Scientist: What is the target, and where does the binder sit on it?

Colleague: It is uL29, a protein of the large ribosomal subunit, from Thermoprotei. A nanobody is modelled against a mostly helical site, where charged side chains surround a few hydrophobic ones. The structures are computed, and every verdict rests on a predicted assessment of the interface, with no affinity measured.

Scientist: The target sequence is: MKADEIRKMNVEERLKKLEELRLELAKLRLQAKMGLLKDTARVKNIRRDIARILTVMNEERRKVKVKT

The starting nanobody is: EVQLVESGGGVVQPGGSLRLSCAASGFTIRYANMYWYRQAAGIERELIASIWYDGDTDYADSVKGRFTISRDNSENTMYLQMNSLRAEDTGLYYCVKVDYRSYGGGEYILEVHWGQGTLVTVSS

The predicted pose of the binder on its target:
């Protein structure tokens, strides 16, 4: 996922995606411990996507204001 | 559809306490940035407290130390505990949900949902 793709998602969508990625990462880490992991590139891609989501959300935290 | 229903408002003497509730439906409060606003007659709405998706909170100086925002994710409900109430706290209290995304070019699209409000009157 690219940063611009993440920015077009709303906050709820980003947090749901983050939860999905964290769950998948946990499952892949268990497979790796059991010697069953075949797709090690998927682990790296998930970690990268998680980091990008968190970075975008942190960047926007100080910029978005609600007007009354 | 997003619905926000405030409750717990009423008449209380100065120095008293009230606890406001905001029951949320149509979304999961755990994934939301939530706010309490208030409005006295003839005055613009004032942001008084916020709680973000990660649990981070902030308060207006006028209520710091007296009000506490919180949520219960299992009940999908936000709260405002109001202590040491003063006459100037009288007003209509709104629960607010905000979401956003980038429009492009540094701009944001905001989705803002307001409850109908619950009235708090502080009077002797």
């Amino acid at each position: 996922m690219k940063a611009d793709e993440i920015r077009k998602m709303n906050v709820e969508e980003r947090l749901k995606k983050l939860e999905e990625l964290r769950l998948e990462l946990a499952k892949l880490r268990l497979q790796a411990k059991m010697g069953l992991l075949k797709d090690t590139a998927r682990v790296k891609n998930i970690r990268r996507d998680i980091a990008r989501i968190l970075t975008v959300m942190n960047e926007e935290r100080r910029k978005v204001k609600v007007k009354t | 559809e997003v619905q926000l229903v405030e409750s717990g408002g009423g008449v209380v003497q100065p120095g008293g306490s009230l606890r406001l509730s905001c029951a949320a439906s149509g979304f999961t409060i755990r994934y939301a940035n939530m706010y309490w606003y208030r409005q006295a007659a003839g005055i613009e709405r004032e942001l008084i407290a916020s709680i973000w998706y990660d649990g981070d909170t902030d308060y207006a100086d006028s209520v710091k130390g007296r009000f506490t925002i919180s949520r219960d994710n299992s009940e999908n409900t936000m709260y405002l505990q109001m202590n040491s109430l003063r006459a100037e706290d009288t007003g209509l209290y709104y629960c607010v949900k905000v979401d956003y995304r980038s429009y492009g070019g540094g701009e944001y699209i905001l989705e803002v949902h307001w409850g109908q409000g619950t009235l708090v009157t502080v009077s002797s």

Numbering runs sequentially along each chain, with no antibody scheme. Each mutant is built on the template, meaning the best design so far. What does the binder swap D99Y do?

Colleague: It is predicted to weaken binding greatly. In CDR3, D99 lies against target N10 and V11 and hydrogen-bonds to the V11 backbone. The mutant has no reliable placement, but a bulky tyrosine probably cannot reproduce that close polar fit.

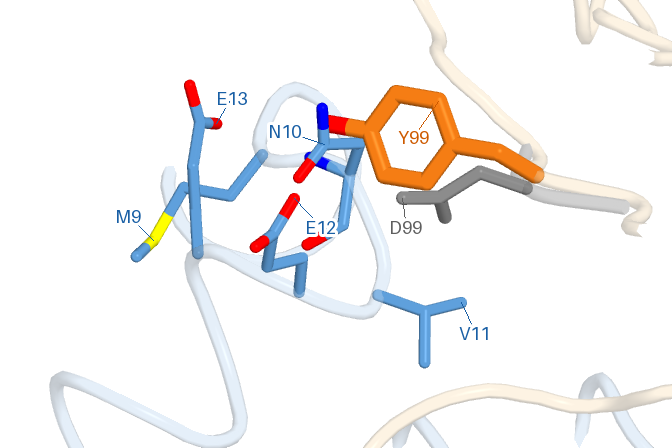
D99Y is overlaid on the template's pose, with the old side chain gray, the new one orange, and target residues including N10, V11 and E12 blue. Only one of the repeated predictions is pictured each time, with dashes for its possible hydrogen bonds; a bond that most other predictions lack is treated as absent in the text.

Scientist: What about F27N+S102Q?

Colleague: That mutant is predicted to bind far worse. F27 in CDR1 only grazes target E12, while S102 in CDR3 rests against target R7, sharing a backbone-to-backbone hydrogen bond. Either swap might disturb its loop, but the new pose is uncertain and neither can be singled out.

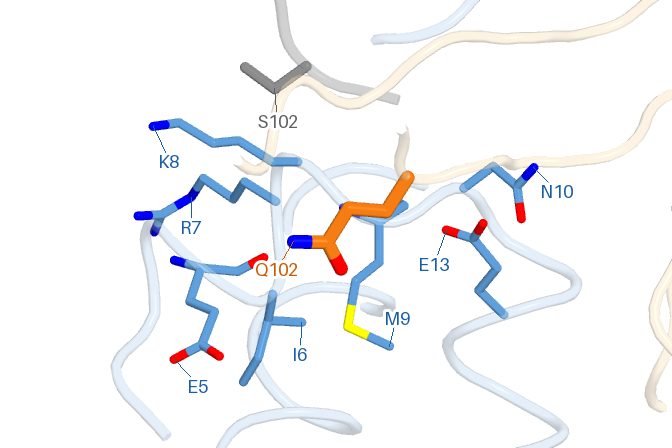
S102Q is overlaid on the template's pose near target R7, K8 and M9.

Scientist: And Y108W, further along CDR3?

Colleague: Predicted binding is about the same. Tyrosine touches target E60 and V64, whereas tryptophan touches R7, E60 and K63. Elsewhere, binder Y100 gains a backbone hydrogen bond with target R14, but both it and D99 lose their packing against target V11. The gains and losses may cancel, and the template stays.

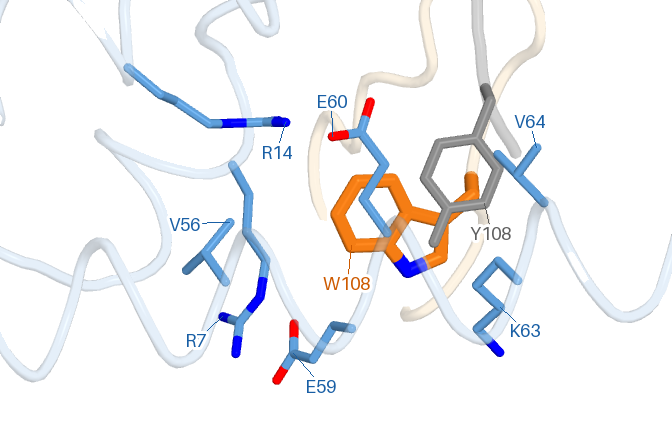
Y108W is shown with target R7, E60, K63 and V64.

Scientist: How does R101Y+Y108F fare?

Colleague: It is predicted to bind worse. In the template, CDR3's R101 lies along target K8 and N10, and Y108 meets E60 and V64. The new contacts cannot be trusted, and this pair alone does not reveal which swap matters.

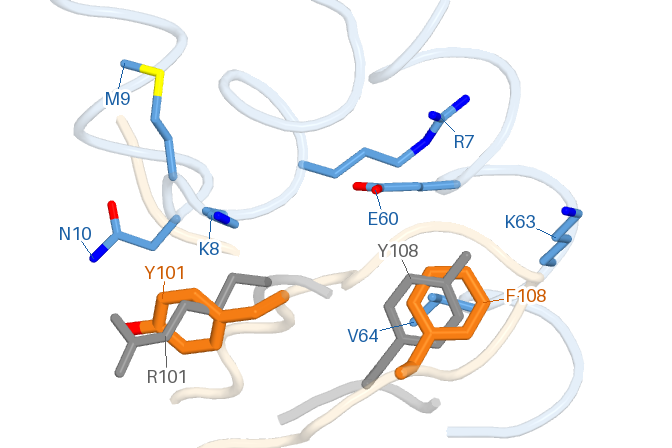
R101Y+Y108F is shown with target K8, N10, E60 and V64.

Scientist: What does R101H do?

Colleague: It is predicted to weaken binding. Histidine is shorter than arginine and usually neutral, so it may cover target K8 and N10 less well, though there is no dependable pose to confirm that.

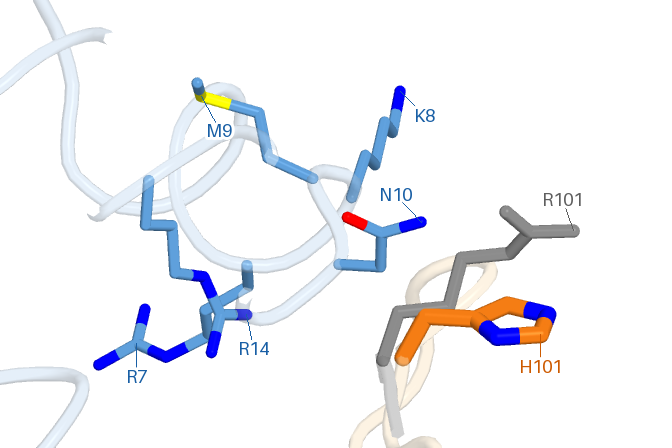
R101H appears beside target K8 and N10.

Scientist: What happens with Y31A+D54Q?

Colleague: The mutant is predicted to bind much worse. Y31 in CDR1 spreads over target E12, L15 and K16 and hydrogen-bonds to E19, while D54 in CDR2 forms a salt bridge with target R61. The swaps remove both a ring and a charge, leaving the pose unresolved and their shares of the loss unknown.

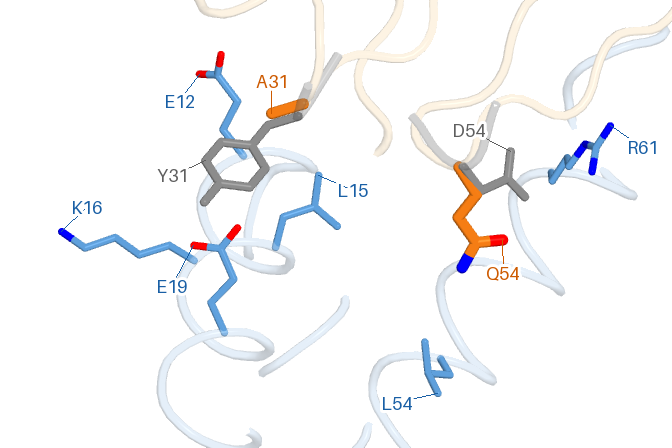
Y31A+D54Q is drawn with target E12, L15, K16, E19 and R61.

Scientist: And R101Y by itself?

Colleague: It is predicted to bind worse, so this swap is harmful even without Y108F. Its placement is unclear, but tyrosine seems a poor substitute for arginine against target K8 and N10.

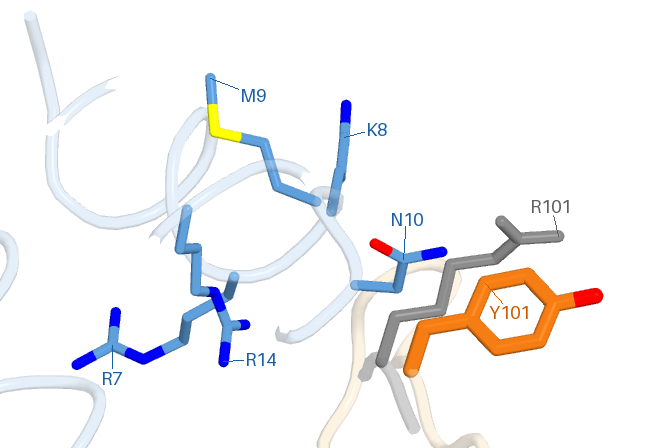
R101Y appears beside target K8 and N10.

Scientist: What about D99E?

Colleague: The swap is predicted to weaken binding. Glutamate keeps the charge but adds a methylene, which may carry the carboxylate past the target V11 backbone. With no reliable pose, I can only infer that length matters here.

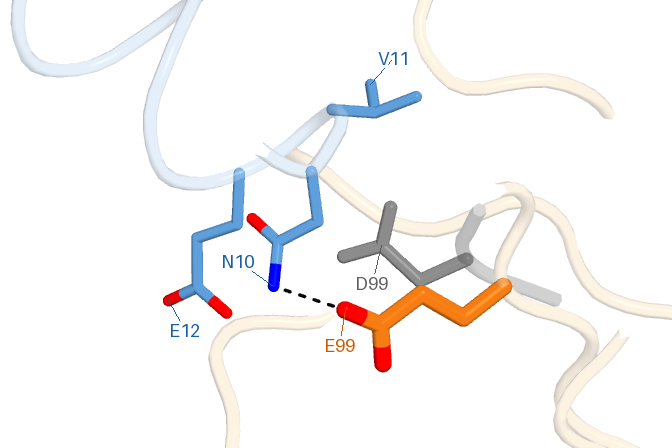
D99E is shown with target N10, V11 and E12.

Scientist: And next door, Y100S?

Colleague: That is predicted to bind worse. Y100 spans target V11, E60 and V64, linking two helical parts of the site. The mutant's contacts are uncertain, but serine is probably too small to cover those valines.

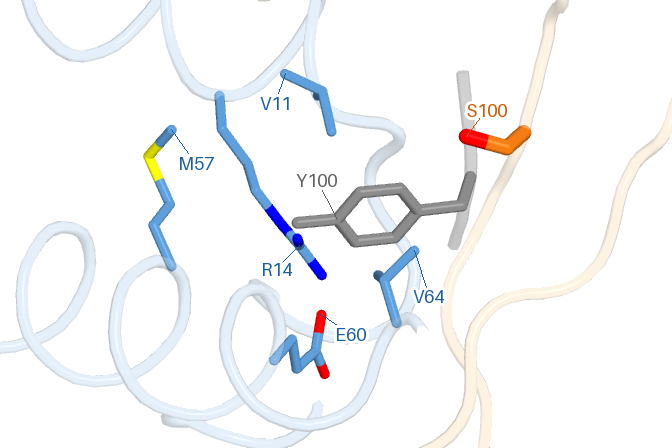
Y100S is shown among target V11, R14, E60 and V64.

Scientist: What does Y103N do?

Colleague: It is predicted to strengthen binding, and this mutant becomes the template. Neither residue at this CDR3 position keeps a consistent contact with the target. Binder E111 does gain a hydrogen bond to target N10, so the effect may be indirect, through the loop's shape.

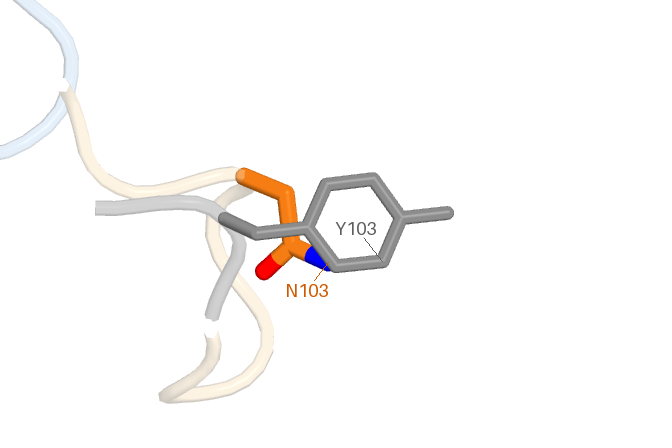
Y103N is shown with no target residue near enough to draw.

Scientist: On that template, how does W52D+D54Q fare?

Colleague: It is predicted to weaken binding sharply. In CDR2, W52 lies against target R61 and K65, and D54 pairs with R61. No trustworthy pose emerges. Losing both the broad ring and that salt bridge is a plausible cause, but their effects cannot be separated.

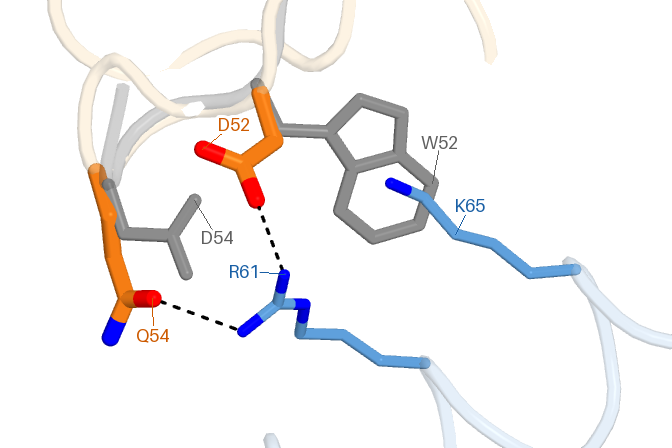
W52D+D54Q is drawn with target R61 and K65.

Scientist: What about Y108F alone?

Colleague: Predicted binding is essentially unchanged, so the template stays. Phenylalanine gives up the hydrogen bond that Y108 makes to target E60 in this template, but still touches E60 and V64 and adds K63. The hydroxyl appears dispensable.

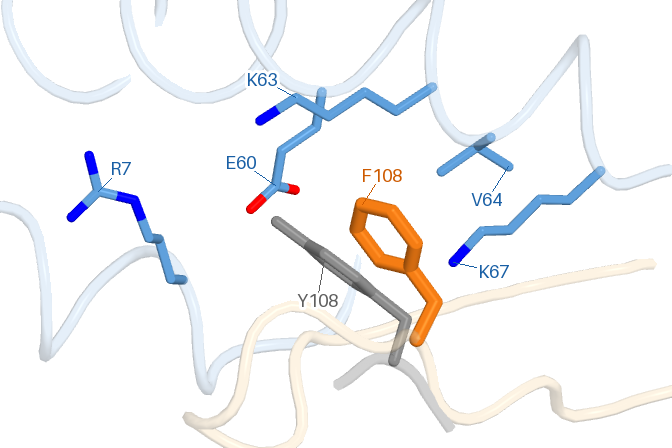
Y108F appears beside target E60, K63 and V64.

Scientist: And Y31I+D99L?

Colleague: This mutant is predicted to bind far worse. Y31 hydrogen-bonds to target E19, and D99 now reaches the backbones of both V11 and E12. Neither hydrophobic side chain can make those bonds, which may outweigh removing D99's negative charge from beside target E12. The pose is uncertain, as is each swap's share.

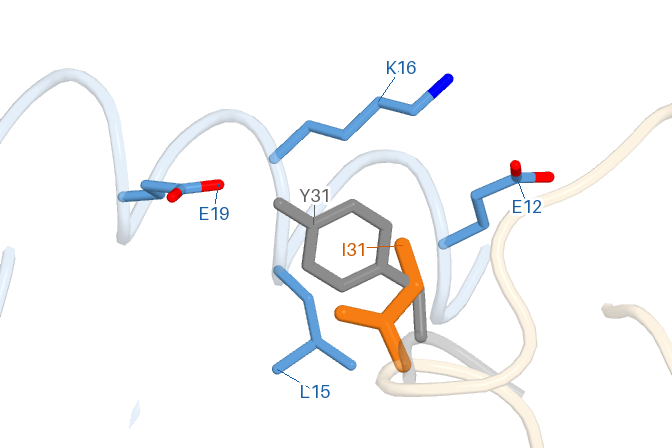
Y31I is overlaid on the template's pose near target E12, L15, K16 and E19.

Scientist: What happens with R101W+Y108F?

Colleague: It is predicted to bind far better, and both swaps join Y103N in the template. W101 touches target N10, as arginine does. F108 loses the hydrogen bond to target E60 but lies against E60, K63, V64 and K67. Binder Y53 gains a hydrogen bond to target R61, and D99 gains one to N10, although both lose packing against V11 and D99 loses its bond to the E12 backbone.

Since Y108F alone changes little, R101W probably drives the gain, alone or together with F108. Tyrosine and histidine fare poorly at 101 in the starting design, so the benefit seems particular to tryptophan's larger ring.

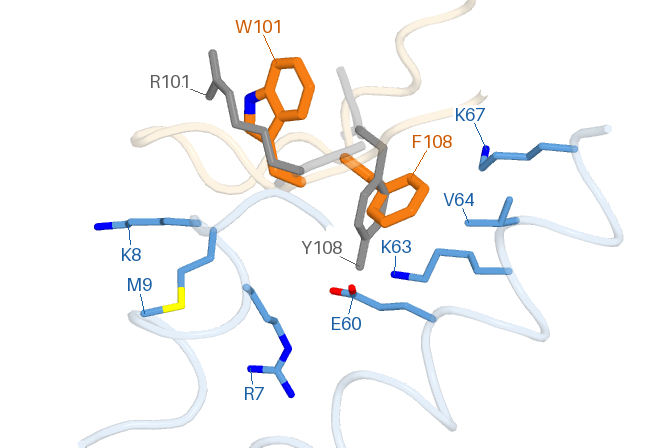
R101W+Y108F is shown with target K8, E60, K63, V64 and K67.

Scientist: What does D56Q do?

Colleague: It is predicted to weaken binding. D56 in CDR2 forms salt bridges with target R61 and K65, whereas neutral glutamine manages only a hydrogen bond to R61. Contacts also shift around target T68, but the simplest reading is that this basic patch prefers an acid.

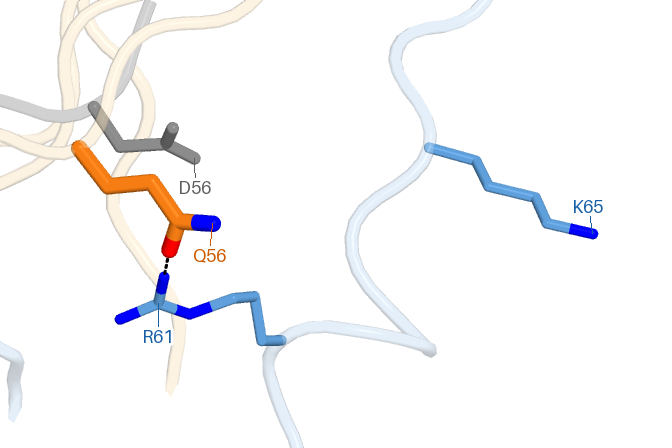
D56Q is drawn with target R61 and K65.

Scientist: How about S102R?

Colleague: It is predicted to bind about equally well and is not kept. The backbone hydrogen bond with target R7 survives. Arginine adds a salt bridge to target E60 but comes close to the positive R7 and K63, so attraction and repulsion may offset each other.

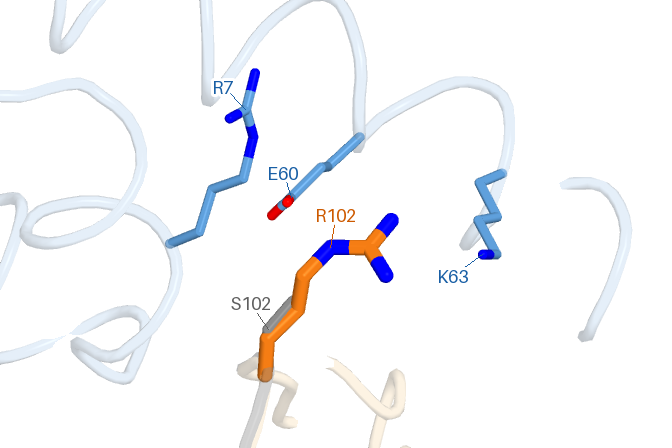
S102R appears among target R7, E60 and K63.

Scientist: And W101H?

Colleague: That is predicted to bind much worse. Histidine still touches target N10 and adds K8, but the hydrogen bonds from binder Y53 to R61 and from D99 to N10 vanish. D99 also returns to the E12 backbone, near that target residue's like charge. This reversal suggests that tryptophan supports the wider arrangement of the interface.

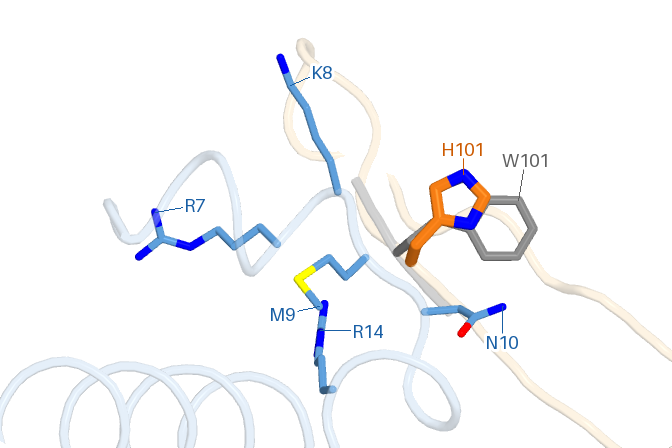
W101H is shown beside target K8 and N10.

Scientist: What about N33S in CDR1?

Colleague: It is predicted to weaken binding greatly. N33 only brushes target V11, and serine has no lasting contact. Binder Y35 loses target T68 and W52 loses K65, while binder Y37 and R45 pick up T68. The direct contacts do not explain so large a loss, though N33 may help position the loops.

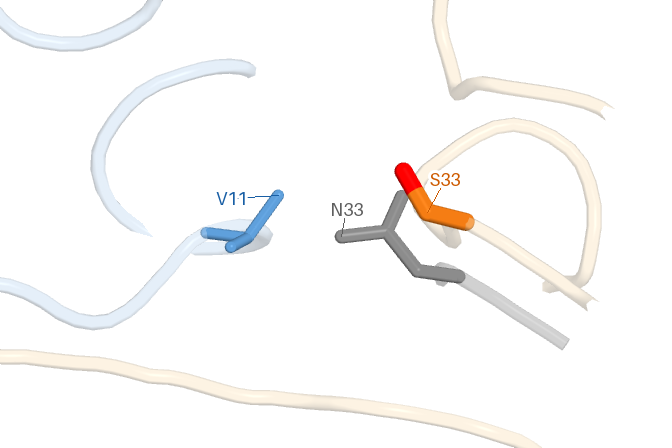
N33S is drawn with target V11.

Scientist: And V112K in CDR3?

Colleague: This mutant is predicted to bind better and becomes the template. Valine makes no consistent target contact, while lysine lightly touches target K67 and T68, and binder L110 gains contact with K67. Two lysines offer no charge attraction, so a small adjustment of the loop is a likelier explanation.

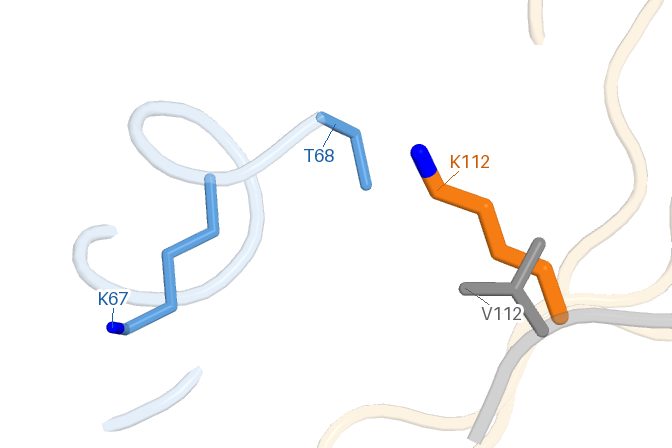
V112K appears near target K67 and T68.

Scientist: Which design is best overall?

Colleague: The one carrying R101W+Y103N+Y108F+V112K, which has a confidently modelled interface and is predicted to bind far better than the start. Its sequence is: EVQLVESGGGVVQPGGSLRLSCAASGFTIRYANMYWYRQAAGIERELIASIWYDGDTDYADSVKGRFTISRDNSENTMYLQMNSLRAEDTGLYYCVKVDYWSNGGGEFILEKHWGQGTLVTVSS

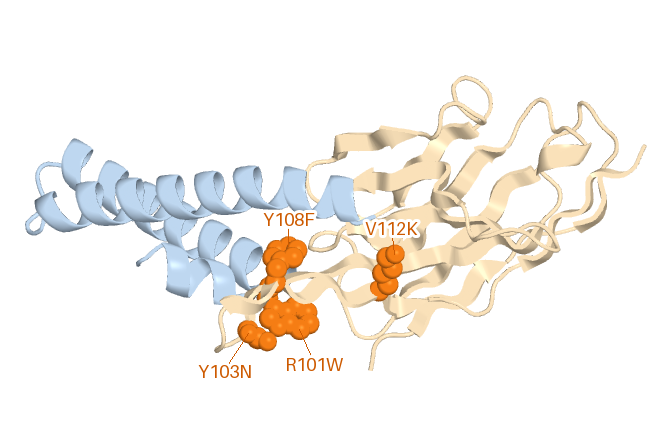
The final complex shows the target in pale blue, the binder in pale orange, and side chains that differ from the start as orange spheres.

Scientist: So what does this target want from a binder?

Colleague: The predictions favor aromatic rings across the helices and acids facing the basic patch. Binder Y31 covers target E12, L15 and K16 and bonds to E19, W52 and Y53 both meet R61, and Y100 spans V11, E60 and V64. Binder D54, D56 and D58 pair with the patch formed by target R61 and K65, with the clearest evidence for charge at 56.

In CDR3, they favor a short aspartate at 99 for the target V11 backbone, tryptophan at 101 beside N10, and a backbone at 102 that can bond to R7. Position 108 accepts tyrosine, phenylalanine or tryptophan. Binder N33, N103 and K112 are preferred despite little or no direct contact.

The predictions argue against enlarging D99, shrinking Y100 or N33 to serine, neutralizing D56, or putting histidine or tyrosine at 101. They also show no net reward for a new salt bridge from 102 when it places a positive charge beside the target's own.